# Side-chain swaps in a minibinder against a DUF2478 domain-containing protein

The target was a DUF2478 domain-containing protein from a Bacillota bacterium.

Target sequence: MNIFLTGDINIGKSTVIDKVIKKTKYNKKDIKGFKTRALLKKEKVIGFYLDPINYKKVDISKRIIGKEVNGRWIGITKNFEKYGLNLVKDIINSKEKLVVLDELGFFENKAVKFQDSIHRLLSSNKLILGVIKPVQIPFMDSIRERKDVEVFAVSKYNRGYLPEKIYKRIK

Starting binder sequence: MRERARRLAARLYALERFVRRNAGRLSAERARELRVRAVDLWDEFYEESGGGPSSEEERRFRREVRRIFRRLYQRLLDLSRRR

A model of the two together, with the target as the first chain:
């Protein structure tokens, strides 16, 4: 089962996921996945990296997947295709059933092996709770268009009841 | 719509035809390589065809190219996933 949240930045997507998990029987140690996190220097975002859930953290230089070049944010395809790909393969082969993917976006737009591994993960009979950016790029479209994917748009009007609604779907 | 944008569209169309005719002979690895090329061509076309006032004809053309690109992308994704 694949459930994805989308919506504006800071609308509470990660909080909704955390509340859903709290309603389940799953403990923190029973979860696999990754989060995309900002790399900060003096309170300025200088990059983005993959932060694995319940895996050993390798050197951050291998996990950086977005950087700013000449005022534009650019994905680091190499790190998706090495670290990212291997992480997703490990998640697919793990015994854990609950997988968090927070967040998929445009940085992986040319990381086609990584993209294929995400689609394999979505077909692997795991419970996926994820976040996807609300952008119309081919990779995001390919996820939203899957018959086994349900997407919830989070707003200030629904975020209070979404955790219970989603929990009922996965129960 | 400028000459370069039309040439990029033609290259996308040619790639779509090639993939359609050769789907049974494409390895997963080759399908992934072609998906990167399709994205590069689309990005370049998007840059060349945007940025100013456009007629309804130009907007329709861009929608058609986008539709072909998305079909090509999805076909290549399906080929790489199955193998």
């Amino acid at each position: 089962m694949n459930i994805f949240l989308t919506g504006d930045i800071n609308i509470g997507k990660s909080t909704v996921i955390d509340k859903v998990i709290k309603k389940t029987k799953y403990n923190k140690k029973d979860i696999k996945g990754f989060k995309t996190r900002a790399l900060l220097k003096k309170e300025k975002v200088i990059g983005f990296y993959l932060d694995p859930i319940n895996y050993k953290k390798v050197d951050i230089s291998k996990r950086i997947i977005g950087k700013e070049v000449n005022g534009r944010w650019i994905g680091i395809t190499k790190n998706f295709e090495k670290y990212g790909l291997n992480l997703v393969k490990d998640i697919i082969n793990s015994k854990e059933k609950l997988v968090v993917l927070d967040e998929l976006g445009f940085f992986e737009n040319k990381a086609v092996k990584f993209q294929d591994s995400i689609h394999r993960l979505l077909s692997s009979n795991k419970l996926i709770l994820g976040v996807i950016k609300p952008v119309q790029i081919p990779f995001m479209d390919s996820i939203r268009e899957r018959k086994d994917v349900e997407v919830f748009a989070v707003s200030k009007y629904n975020r209070g009841y979404l955790p219970e609604k989603i929990y009922k779907r996965i129960k | 719509m400028r000459e370069r944008a039309r040439r990029l569209a033609a290259r996308l169309y040619a790639l779509e035809r090639f993939v359609r005719r050769n789907a049974g002979r494409l390895s997963a690895e080759r399908a992934r390589e072609l998906r990167v090329r399709a994205v590069d061509l689309w990005d370049e076309f998007y840059e060349e065809s945007g940025g100013g006032p456009s007629s309804e004809e130009e907007r329709r053309f861009r929608r058609e190219v986008r539709r072909i690109f998305r079909r090509l992308y999805q076909r290549l994704l399906d080929l790489s996933r199955r193998r």

All structures and binding effects described here were computed, not measured.

## F69W and S80Q

The first variant made two swaps in helix 3 of the starting binder, which served as the initial template. F69 had rested against target P138, and S80 had formed a hydrogen bond with target D116.

If F69W and S80Q were made together, the binder was predicted to bind far worse, so the template was kept. The variant had no reliable bound structure. Both side chains grew and may have crowded the interface, but their effects could not be separated.

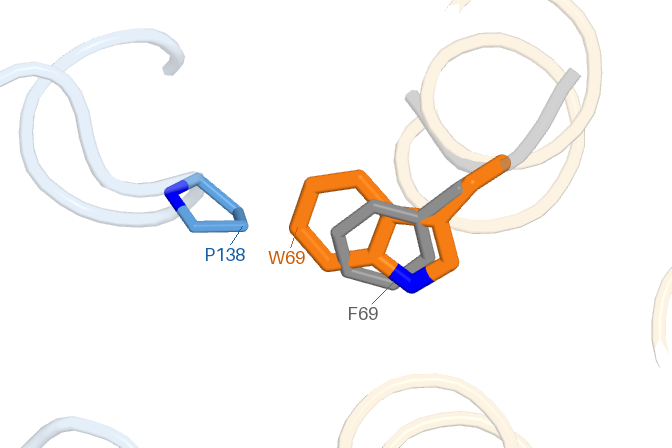
F69W near target P138, with the variant overlaid on the earlier design's pose, the old side chain gray, the new one orange and target residues blue. Here and below, any dashes link polar atoms that lie close in one sampled model; the description keeps to bonds found in a majority of the models.

## R35L and V39I

In binder helix 2, R35 had lain against target V112, hydrogen-bonded to its backbone and to Q115, and formed a salt bridge with D116. V39 had touched target K110.

The variant was predicted to associate much less readily than the template and was dropped. It could not be placed on the target with confidence. Leucine cannot supply arginine's polar bonds, which offered a likely explanation, although this pair alone could not establish it.

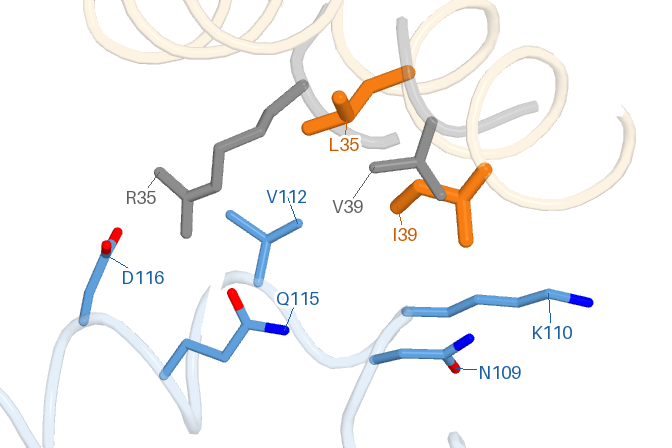
R35L and V39I with target N109, K110, V112, Q115 and D116.

## R70K

R70, in binder helix 3, had formed a salt bridge with target D141.

The binder bearing R70K was expected to stick better and became the template. K70 lay against D141 and formed salt bridges with both D141 and E145. Lysine kept the positive charge, and its compact tip may have fitted more easily between these acidic side chains.

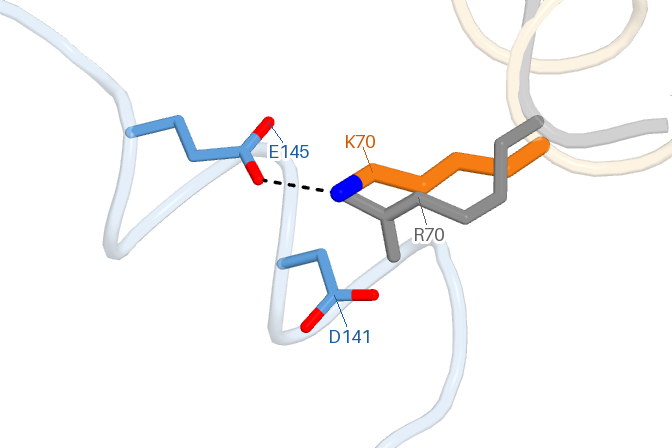
R70K with target D141 and E145.

## V39I

This variant changed only V39, the helix 2 residue that had touched K110 in a target loop.

With V39I in place, predicted binding rose, and the swap was carried forward. I39 contacted N109 as well as K110, suggesting that the extra carbon covered more of the loop. Elsewhere, binder R81 exchanged a hydrogen bond to target H119 for one to S123. The result pointed to R35L as the likely liability in the earlier pair.

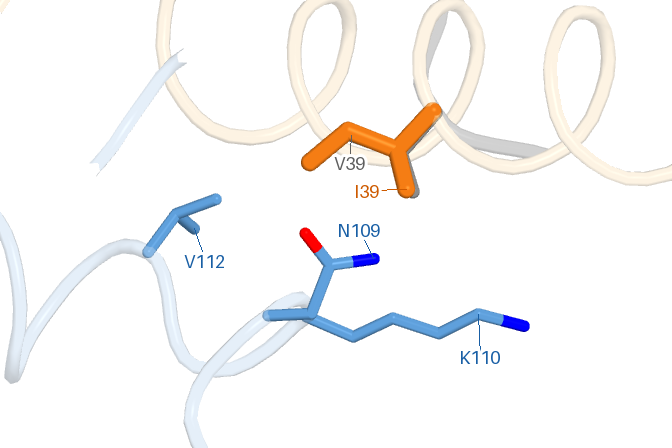
V39I with target N109, K110 and V112.

## R35M

In the current template, binder R35 had contacted target V112, bonded to its backbone and formed a salt bridge with D116.

The R35M variant showed far poorer predicted binding and was set aside. No dependable pose emerged. Methionine is long and flexible but, like leucine, has neither a charge nor a side-chain hydrogen-bond donor. Arginine's polar end therefore seemed essential here.

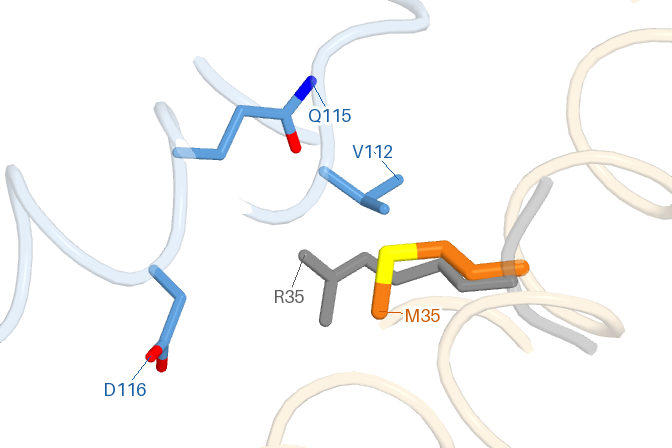
R35M with target V112, Q115 and D116.

## Q74F

Q74, in binder helix 3, had only grazed target S142.

Against the template, the Q74F variant was predicted to bind tighter, and it took over as template. F74 lay across P138, D141, S142 and E145, while binder R81 lost its hydrogen bond to target S123. The broad ring probably covered a face of this target helix that glutamine had left largely unused.

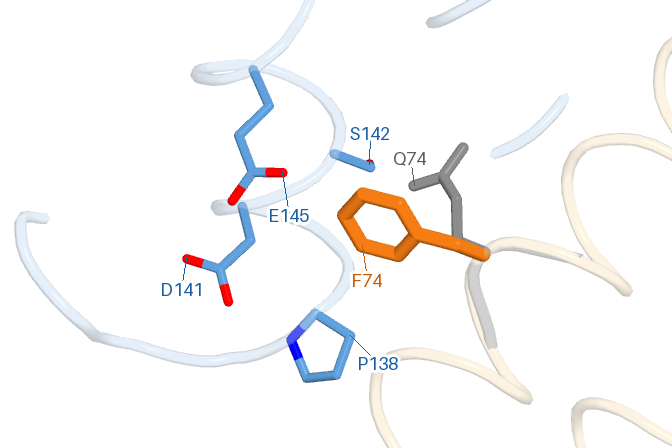
Q74F with target P138, D141, S142 and E145.

## E56P

E56, early in binder helix 3, had made no lasting contact with the target.

If E56P was made, the binder was expected to bind about equally well, so the template stood. P56 also stayed clear of the target. Proline is often tolerated near the start of a helix, which may explain why it cost nothing apparent.

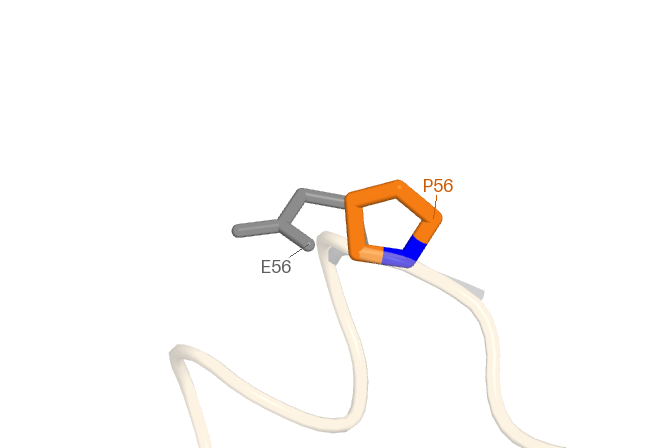
E56P, with no target residue close enough to draw.

## R63Q

R63, further along binder helix 3, had likewise lacked a steady partner on the target.

The R63Q variant was predicted to associate about as readily as the template and was not adopted. Q63 found no partner either, although binder R32 no longer packed against target D116. Position 63 appeared to lie outside the working interface.

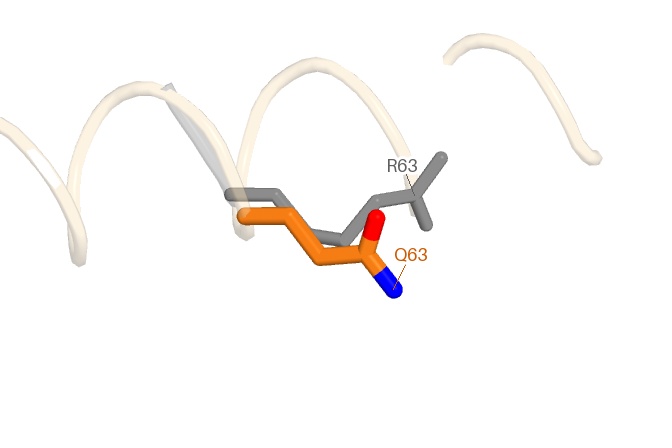
R63Q, with no target residue near enough to be shown.

## D43E

D43, in binder helix 2, had formed a salt bridge with target K110.

The binder bearing D43E was expected to stick about as well as the template, which was retained. E43 preserved the salt bridge and added a hydrogen bond to N109. Either acid seemed adequate, and the new bond may have been offset by the cost of ordering a longer side chain.

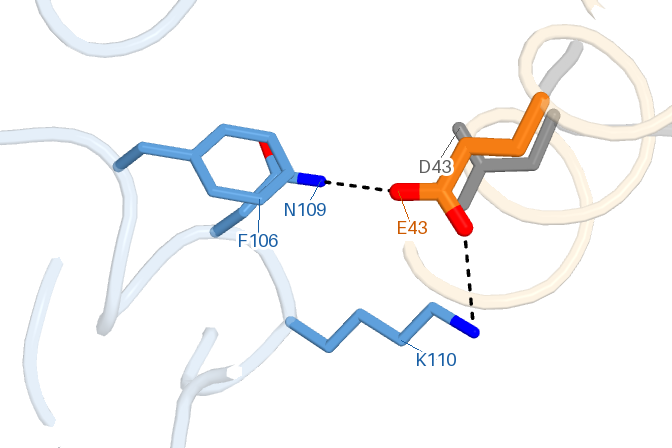
D43E with target F106, N109 and K110.

## E47R and K70F

E47, in binder helix 2, had formed a salt bridge with R72 on a target strand. Binder K70 had lain against target D141 and paired with both D141 and E145.

With E47R and K70F in place, predicted binding fell, and neither swap was kept. R47 scarcely reached R72, now a like charge. F70 contacted I137, P138 and D141 but could form no salt bridges. Lost charge pairing probably outweighed the new packing, though each swap's share was unknown.

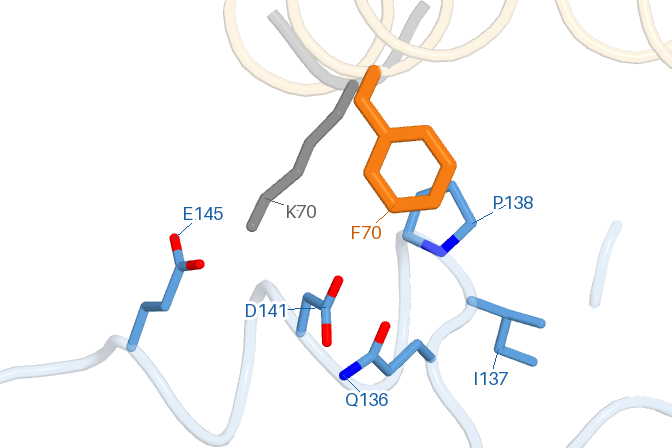
K70F with target Q136, I137, P138, D141 and E145.

## R32H

R32, in binder helix 2, had contacted target V112, K113 and D116 and formed a salt bridge with D116. It also lay near the similarly charged target R120.

The R32H variant showed essentially unchanged predicted binding, and the template remained. H32 still touched V112 and K113 and now hydrogen-bonded to D116. Relief from repulsion by R120 may have balanced the lost salt bridge.

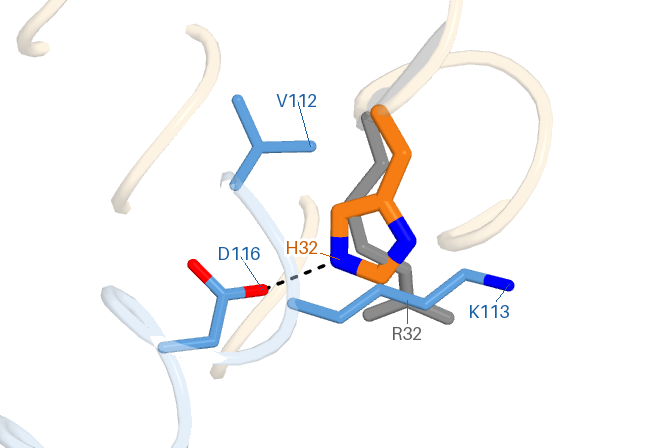
R32H with target V112, K113 and D116.

## R35F and Y73I

Binder R35 had engaged target V112 and D116. Y73, in binder helix 3, had hydrogen-bonded to target Q115 and rested against P138 and F139.

Compared with the template, this variant was predicted to bind far more weakly and was discarded. Its bound structure was too uncertain to interpret. The outcome matched the other nonpolar replacements of R35, so it did not reveal whether losing the ring at position 73 also mattered.

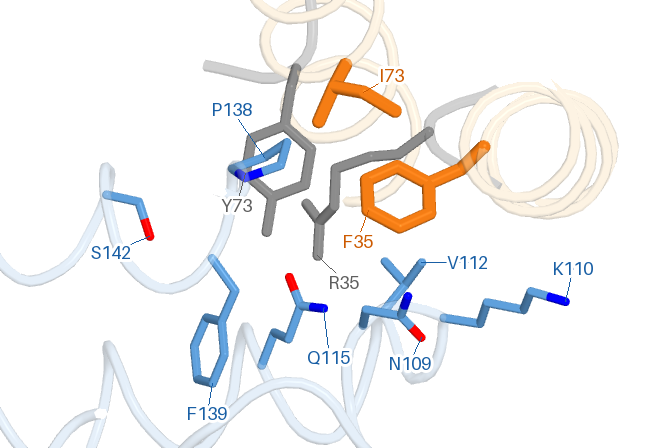
R35F and Y73I with target N109, K110, V112, Q115, P138, F139 and S142.

## L77P

L77, late in binder helix 3, had packed against target H119.

If L77P was made, the binder was predicted to bind far worse, so leucine stayed. No credible pose was obtained. Proline lacks a backbone amide hydrogen and probably distorted the helix in a stretch that faced the target, besides removing leucine's packing.

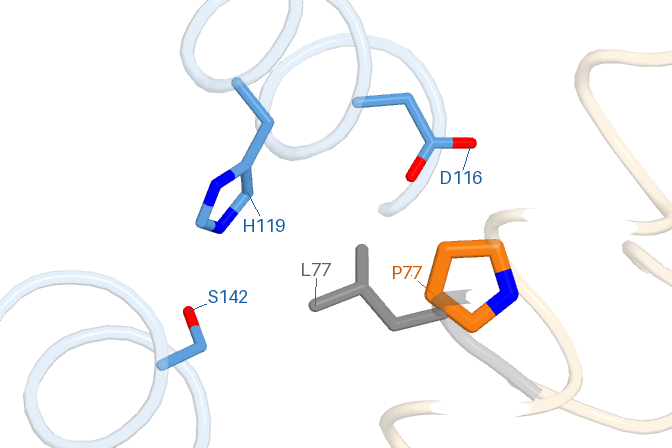
L77P with target D116, H119 and S142.

## L77Q

The same leucine, still lying against target H119, was next replaced with glutamine.

The L77Q variant was predicted to associate less readily than the template and was not taken forward. Q77 hydrogen-bonded to H119 and S142, while binder R32 lost its packing against target D116. Glutamine suits a helix, which may explain the milder loss than with proline, but its polar bonds apparently did not make up for leucine's nonpolar contact.

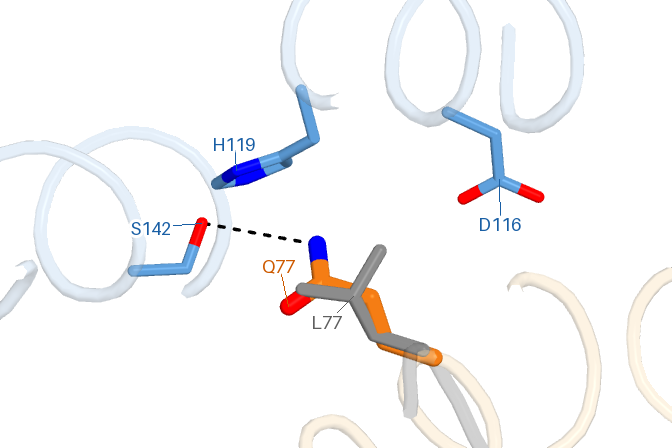
L77Q with target D116, H119 and S142.

## Y73F and R81L

Binder Y73 had contacted target P138 and F139 and hydrogen-bonded to Q115. R81, near the end of binder helix 3, had touched target H119 and sat close to the positive charge of R146.

The binder bearing Y73F and R81L was expected to stick better and became the template. F73 retained the contacts with P138 and F139 but lost the bond to Q115, which binder R35 now engaged. L81 lay against D116, H119 and R120. The binder's S80 backbone gained a hydrogen bond to target R120, although binder R83 also came near that like charge. Wider packing and less repulsion from R146 may have helped, but neither swap was tested alone.

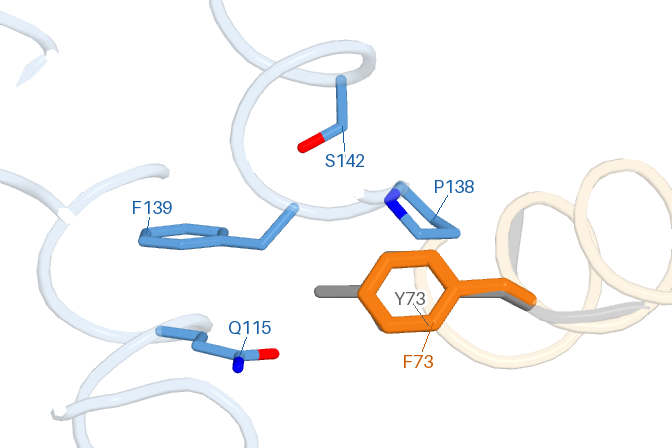
Y73F with target Q115, P138, F139 and S142.

## R66Y

R66, in binder helix 3, had hydrogen-bonded to the backbone of target Q136.

With R66Y in place, predicted binding stayed about level, and the swap was not kept. Y66 rested against Q136, I137 and P138 and hydrogen-bonded to D141. These contacts seemed to compensate for the lost backbone bond without improving on it.

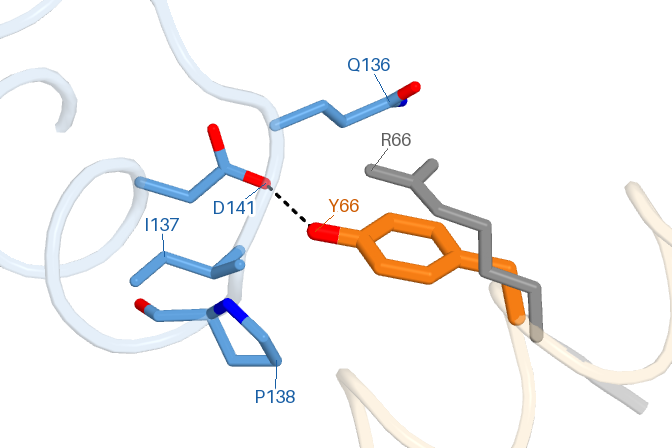
R66Y with target Q136, I137, P138 and D141.

## The resulting design

The best design carried V39I, R70K, Y73F, Q74F and R81L. It was predicted to bind far better than the starting binder, and its interface was modelled with confidence.

Final binder sequence: MRERARRLAARLYALERFVRRNAGRLSAERARELRVRAIDLWDEFYEESGGGPSSEEERRFRREVRRIFKRLFFRLLDLSLRR

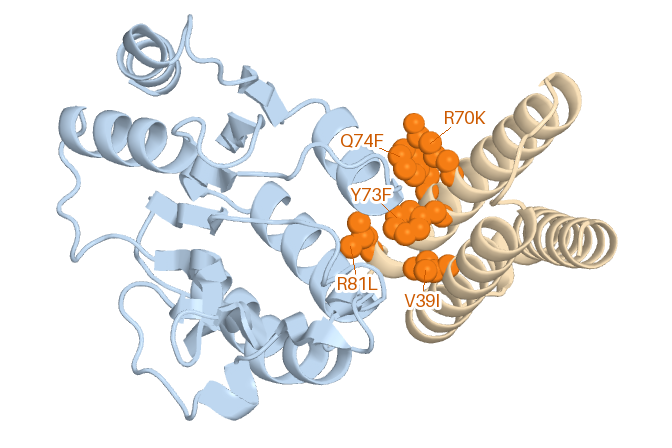
The whole final complex, with the target pale blue, the binder pale orange and side chains that differ from the start as orange spheres.

## What the target favored in a binder

On binder helix 2, the predictions favored arginine at position 35 to engage target V112, Q115 and D116, and isoleucine at 39 against N109 and K110. Acidic residues complemented the target's positive charges, with D40 facing K110 and E47 facing R72, although neither was changed alone.

On helix 3, they favored lysine at 70 for target D141 and E145, and phenylalanine at 74 along the same target helix. The rings of F69 and F73 also met P138, with F73 reaching F139. Leucine suited position 77 against target H119, as did leucine at 81 when introduced together with F73. Binder positions 32, 43, 56, 63 and 66 tolerated the swaps tried without a predicted gain.

The predictions argued against nonpolar replacements for R35 and against proline or glutamine at 77. They also disfavored enlarging F69 and S80 together, and removing the salt bridges of E47 and K70 together.